Our target is a DUF5615 domain-containing protein from the Bacteroidota/Chlorobiota group, possibly one domain of a longer chain.

Target sequence: MRFLIDANLPFKLAQTLKNKGYDVIHTDDLPNKERTTDKEIRKIAIDQNYTIISKDSDFLDSHLLQRIPTKLLFVATGNIINKDLIDLFNKNFEAINKLFDSYDLIELNNKQIIGHEK

The site centers on a strand near the target's C-terminus, I113 to H116, which leads into E117 and K118. On one side lie L88, N92, L99 and Y103; on the other, a helix carries D61, L64 and L65. We begin with an 83-residue minibinder.

Starting sequence: QFFFLRARIIDGGDGDGGFEIIIVDSSLLRLWVLMRIIRRLLANPDSEDSKEQIRELLREFRRLLRRFRRRLRRFLRRLRRQQ

Predicted structure:
Amino acid sequence: MRFLIDANLPFKLAQTLKNKGYDVIHTDDLPNKERTTDKEIRKIAIDQNYTIISKDSDFLDSHLLQRIPTKLLFVATGNIINKDLIDLFNKNFEAINKLFDSYDLIELNNKQIIGHEK
Amino acid sequence: QFFFLRARIIDGGDGDGGFEIIIVDSSLLRLWVLMRIIRRLLANPDSEDSKEQIRELLREFRRLLRRFRRRLRRFLRRLRRQQ
Repeated sequence: MRFLIDANLPFKLAQTLKNKGYDVIHTDDLPNKERTTDKEIRKIAIDQNYTIISKDSDFLDSHLLQRIPTKLLFVATGNIINKDLIDLFNKNFEAINKLFDSYDLIELNNKQIIGHEK
Repeated sequence: QFFFLRARIIDGGDGDGGFEIIIVDSSLLRLWVLMRIIRRLLANPDSEDSKEQIRELLREFRRLLRRFRRRLRRFLRRLRRQQ
């Protein structure tokens, strides 16, 4: 499974997940970097089969209504420091990755992993 | 805050800081988001393409509403059987 991390999340998060063996890129890995538009991110995700990881509710809305992106990890942690965010992913990402076998929308907040029924 | 018809726990977490995993039905959230988008299009109609988009979204809204009503009835039946 391939993951694309939105610019609103740290580049170091992508490196952390790569070091654990996951196929992960960040928008800073793309030619336009942080200037990459949401439209471009959606197109890349559909065309190249990326699951988007993002805090942006616009991706949540378009997934819910249009299935664009087809798979989304919605990060609903609010404002936490990058160390705490990375710690959450280190502890929970394996379970999240397995849940994508059965669910297309997964939410991570400060307390729970939430799978959304189709 | 969104109301969910159903939430079930499939993993209660563990001592290493792994989180509880819950599964939810997002039917009401989907309806609310769709209604918001339809309202925006209705406030700014300007073309035949906008009218066609609204018609498509209204069909989807009716489909999701029927799905929500079925899930609600199923949920209410389960509550009655538990009593």

The binder's second strand pairs with the target strand, while its first helix rests against L64 and L65. All structures and binding changes here are computed, and none has been checked by experiment. Mutations are always in the binder, and each trial is compared with the baseline, the best design so far.

The first trial combines E20P and E60L, and the calculation favors it. In the loop before the pairing strand, P20 keeps the backbone hydrogen bond to target I113 and adds packing against Q112. In the second helix, the new leucine just reaches target L65. Proline may steady the loop, and leucine may suit that nonpolar neighbor better than glutamate, but we cannot divide the credit. Both mutations enter the baseline.

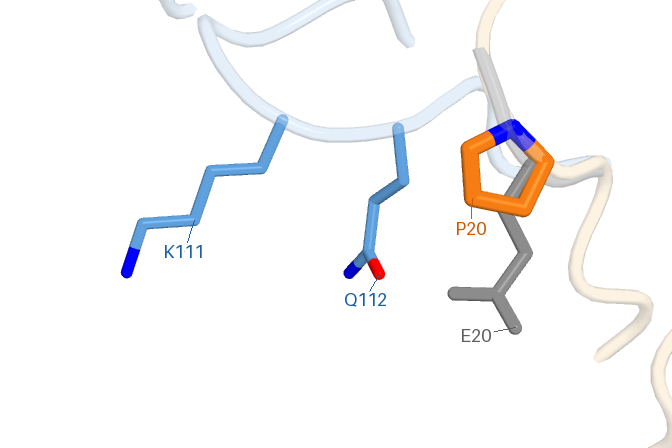
E20P beside target K111 and Q112, with the old side chain in gray, the new one in orange and target residues in blue. In every panel, a dashed line is a polar contact in that particular model; some don't hold up in repeat predictions, and the text doesn't count them.

Next come I10L and D25P, which lower the predicted affinity. Position 10 makes no steady target contact either way. Proline removes a negative charge near target E117, but binder S26 trades its packing on H116 for hydrogen bonds to E117, and binder R67 lets go of K118. Proline may distort the end of the pairing strand.

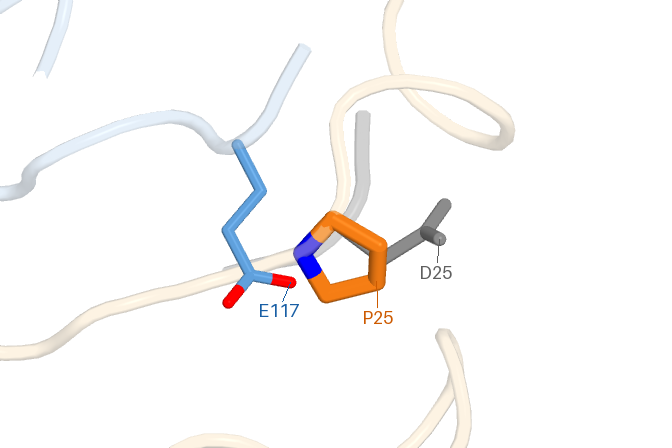
D25P with target E117.

With G18R, D25N and S26G, we expect a weaker binder. The loop arginine gains packing on target N92, and asparagine removes the like charge near E117. However, glycine gives up the contact with H116, and binder P20 and R67 lose their hold on Q112 and K118. Relieving the apparent repulsion is not enough in this combination.

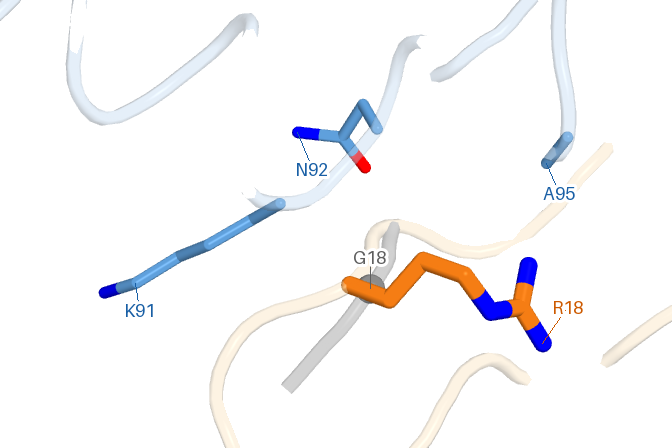
G18R with target K91, N92 and A95.

The set P20E, I21L and V24I is disfavored by the calculation. The two strand substitutions keep their partners, target L99 and I113 for position 21, and I114 and H116 for position 24. The restored glutamate adds hydrogen bonds to K111 and Q112 but lacks proline's packing, and binder F19 loses its backbone bond to N92. A subtly poorer fit along the loop and strand is one possibility.

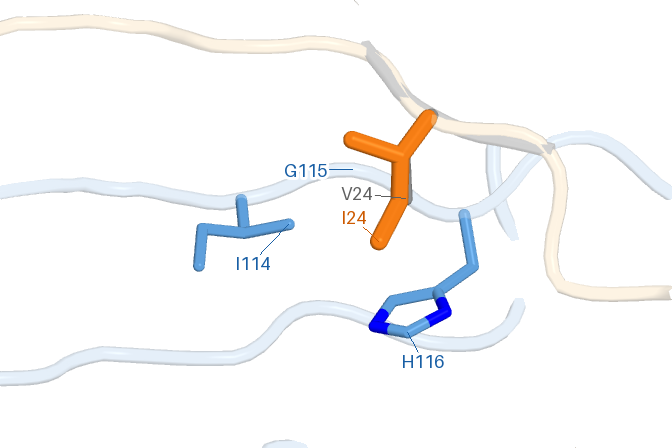
V24I with target I114, G115 and H116.

Now take S26L, L29M and R36M, together predicted to be damaging. The larger side chains at 26 and 29 extend their packing to target L64 and target L60, respectively. Methionine at 36, though, cannot replace arginine's salt bridge to target D61. That lost charge pair may outweigh the added nonpolar contact.

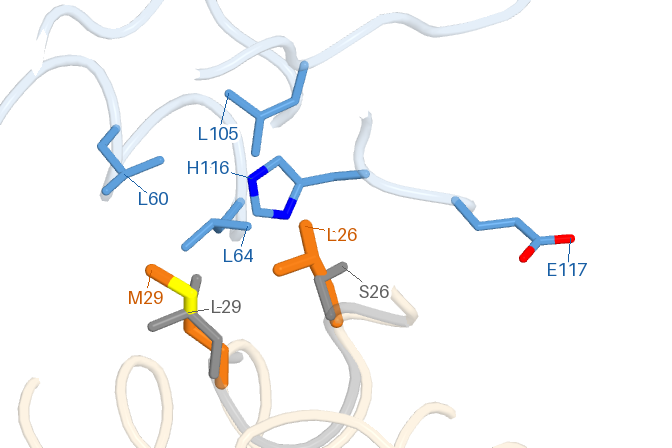
S26L and L29M with target L60, L64, L105, H116 and E117.

For L29S, V33L and R71W, predicted affinity is much lower. Serine at 29 exchanges packing on target L64 for a hydrogen bond to H116. Leucine at 33 shifts from target D61 and L65 to target L60 and L64, and binder L34 loses L65 too. Tryptophan drops the bond that R71 makes to the K118 backbone. The first helix appears to sit less well on its hydrophobic patch.

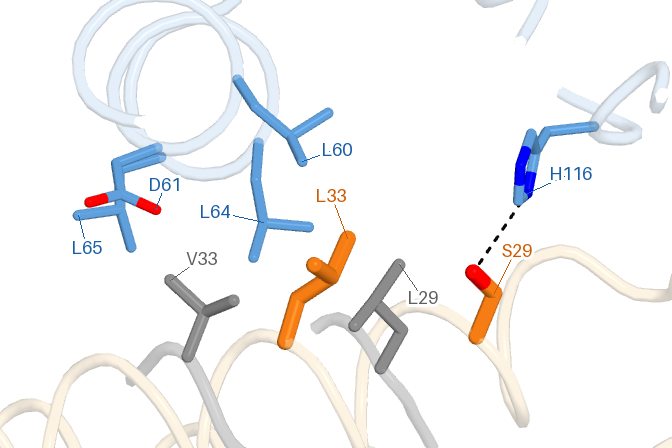
V33L and L29S with target L60, D61, L64, L65 and H116.

The next trial brings G18Q, F19L, I37T and E56R, and is expected to give a stronger binder. Leucine at 19 no longer reaches target L108, but keeps L88, N92 and the stretch from N110 to I113, so this pocket seems not to need an aromatic ring. Threonine at 37 packs on target L65, which isoleucine only grazes in the baseline. Q18 and R56 touch the target lightly, and binder R30 regains a hydrogen bond to the L64 backbone. No single cause stands out, and all four mutations are carried forward.

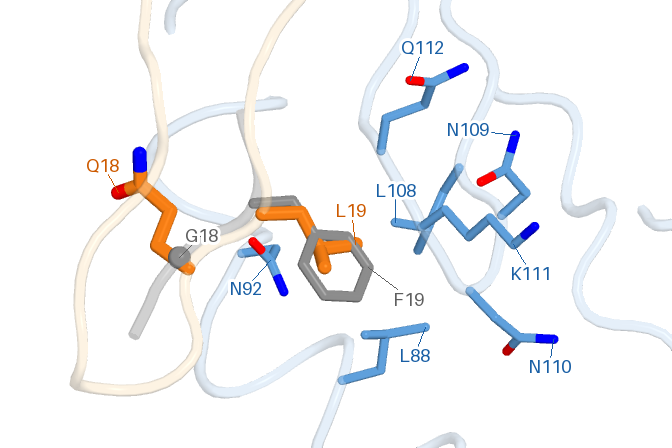
F19L and G18Q with target L88, N92 and L108 through Q112.

Combining I21L, V24Y, R30Y and V33Y is strongly disfavored by the calculation. In the baseline, 21 and 24 pack against the target's strand region, while 30 and 33 meet its helix. The mutant cannot be placed on the target with confidence, so we have no new contacts to read. Three bulky tyrosines may crowd both surfaces.

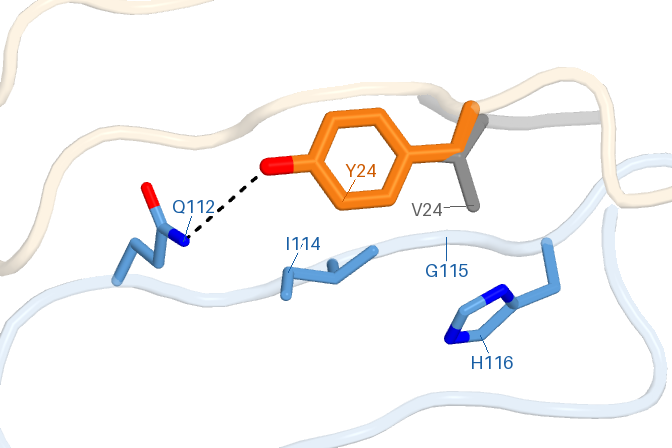
V24Y with target Q112, I114, G115 and H116.

The mutations I23V, S26G and E48R are predicted to be tolerated. The shorter valine loses target G115 but still packs on Y103 and E117. Glycine loosens the contact with H116 and drops serine's bond to the E117 backbone, while position 48 remains off the interface. Those lost contacts appear dispensable here, but without a gain the baseline stays.

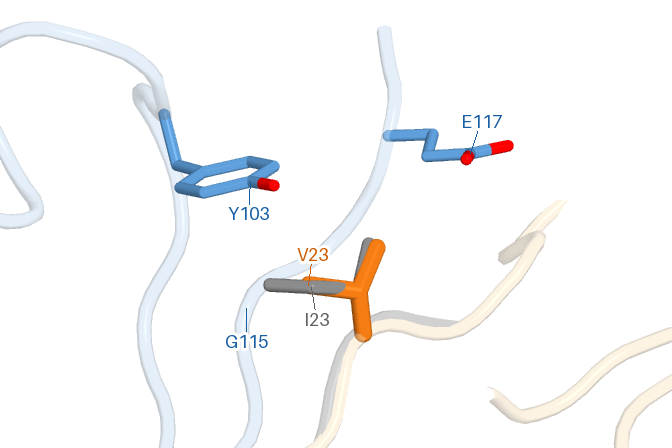
I23V with target Y103, G115 and E117.

When D16N, I23V and R30Q are made together, predicted affinity is about the same. Loop position 16 only brushes target K91 before and after, and valine behaves as it just did. Glutamine preserves both arginine's packing on target L64 and its bond to that backbone, suggesting that position 30 does not require a positive charge. We keep the baseline.

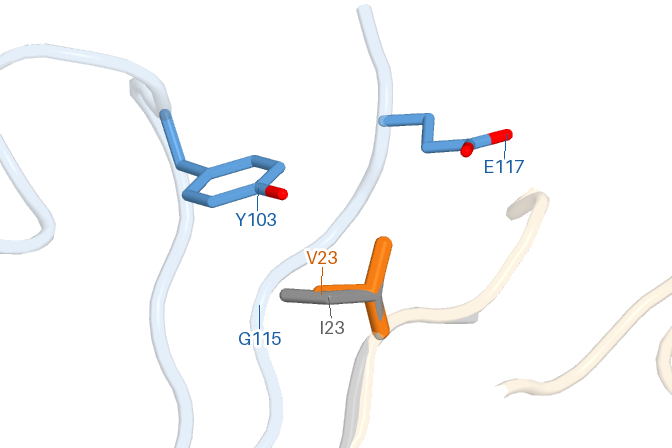
I23V beside target Y103, G115 and E117.

We turn to L19W, I21Y and R30I, expected to make a much weaker binder. Tryptophan loses target N92 and I113, and neighboring P20 loses both its packing on Q112 and its backbone bond to I113. Tyrosine still meets L99 and I113, while isoleucine touches L64 without the hydrogen bond. The large rings plausibly pry open the start of the strand pairing.

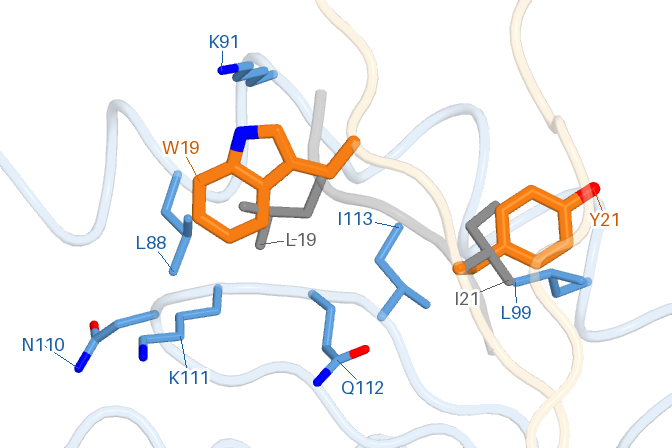
L19W and I21Y with target L88, K91, L99 and N110 through I113.

The combination I10L, D16N and R78E is predicted to be advantageous. Position 10, in the first strand, still only grazes target L99. N16 loses a faint contact with K91, and position 78 in the second helix has no steady target partner. Binder R6 even loses its salt bridge to E117, and T37 its packing on L65. The contacts do not explain this gain. All three mutations join the baseline.

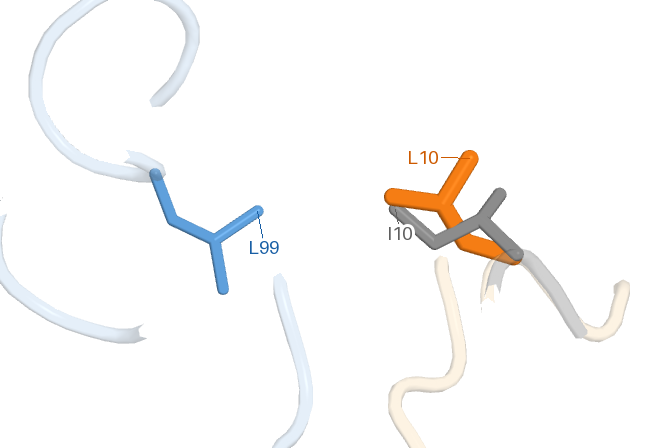
I10L with target L99.

With I23V, D25P and S26G, predicted affinity falls sharply. Valine again loses target G115, proline only skims E117, and glycine swaps packing on H116 for a backbone bond to E117. Binder F4 and R71 lose H116 and K118. Since I23V and S26G were tolerated together on an earlier baseline, suspicion falls on proline, whose backbone cannot donate a hydrogen bond and fits poorly in many strands.

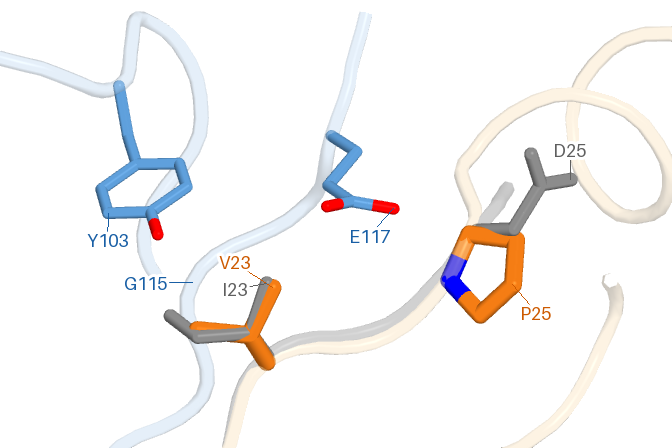
I23V and D25P with target Y103, G115 and E117.

Next, I22L, R30M and L60Y are predicted to be very damaging. Leucine at 22 retains its packing on target Q112 and its backbone bonds to I113 and G115. Methionine keeps contact with L64 but cannot make arginine's hydrogen bond, and tyrosine at binder position 60 leaves L65 and scarcely reaches L64. The cost may lie in a looser grip on the target helix, or in leucine's lower preference for a strand.

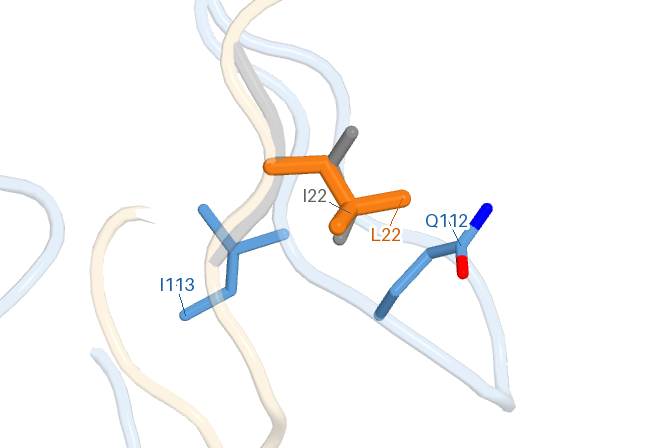
I22L with target Q112 and I113.

The calculation is essentially indifferent to F2Y, L10M and R71E. Tyrosine near the binder's N-terminus gains packing and a hydrogen bond with target E107, methionine reaches Y103, and binder R6 and R40 form salt bridges to E117 and D61. Meanwhile, E71 loses the bond to K118 and brings a like charge near E117. Gains and losses may cancel, and the baseline is unchanged.

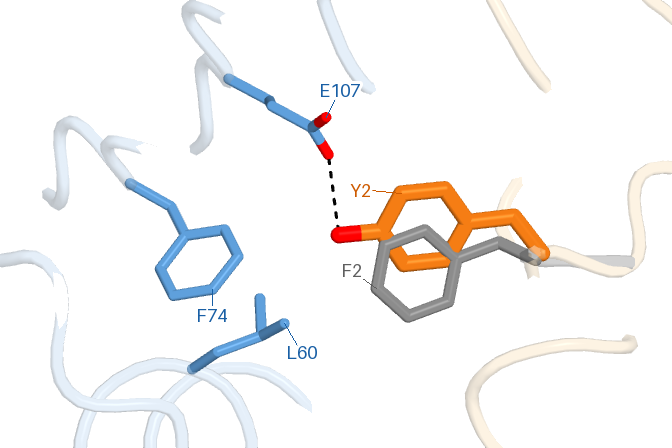
F2Y with target L60, F74 and E107.

From P20A, R30W, L34W and L60M, we expect a weaker binder. Alanine keeps the backbone bond to target I113 but loses Q112. W30 retains its interactions with L64 and adds L65, which W34 and M60 also contact. Yet binder R67 and R71 both release K118. The extra bulk may shift the helices, and the loop may miss its proline.

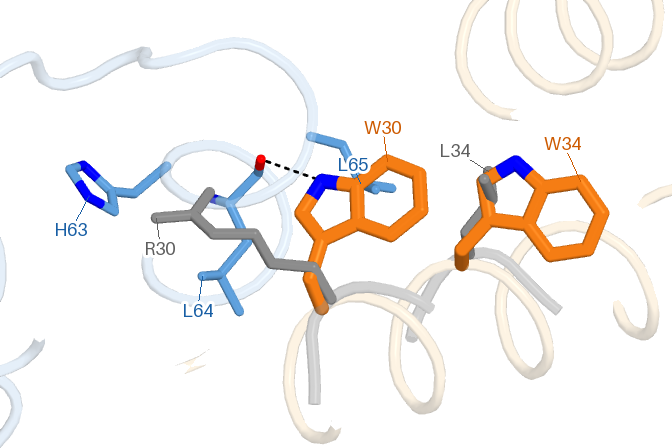
R30W and L34W with target H63, L64 and L65.

The trial with P20L, I23W and V33R is heavily disfavored by the calculation. Leucine loses target Q112, and tryptophan keeps Y103 and E117 but not G115. Arginine at 33 forms a salt bridge to D61, yet binder R36 loses its own, and packing at 33 moves from L65 to L64. Binder R30 also loses its backbone bond to L64. The new charge pair seems merely to replace the old one while disturbing its surroundings.

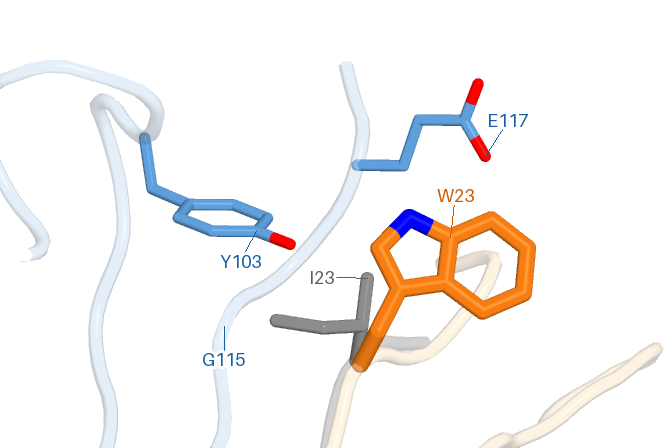
I23W with target Y103, G115 and E117.

The best design overall is therefore the one from the twelfth trial. It carries I10L, D16N, G18Q, F19L, E20P, I37T, E56R, E60L and R78E, has a confidently modelled interface, and is predicted to bind far better than the start.

Final sequence: QFFFLRARILDGGDGNGQLPIIIVDSSLLRLWVLMRTIRRLLANPDSEDSKEQIRRLLRLFRRLLRRFRRRLRRFLRELRRQQ

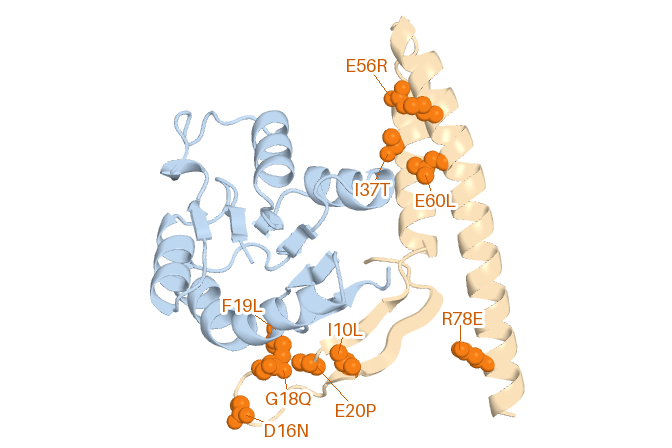
The final complex, with the target in pale blue, the binder in pale orange and side chains that differ from the start as orange spheres.

So what does this target want? The predictions favor a binder strand that pairs with target I113, G115 and E117, using compact, branched hydrophobic side chains at binder positions 21 to 24, with isoleucine or valine at 23. Leading into it, they favor leucine at 19, near target L88 and N92, and proline at 20, against Q112.

At the target helix, they favor modest nonpolar side chains at binder positions 29, 33, 34 and 60 to cover L64 and L65, arginine or glutamine at 30 to reach the L64 backbone, and arginine at 36 opposite D61. Binder arginines at 67 and 71 reach K118, though each contact can be lost in a tolerated variant.

The predictions argue against proline at 25, bulky aromatics along the pairing strand or the helix contact, and giving up the charge pair between binder R36 and target D61. Because the mutations come in groups, these preferences are inferences, but added contacts alone repeatedly fail to raise the predicted affinity.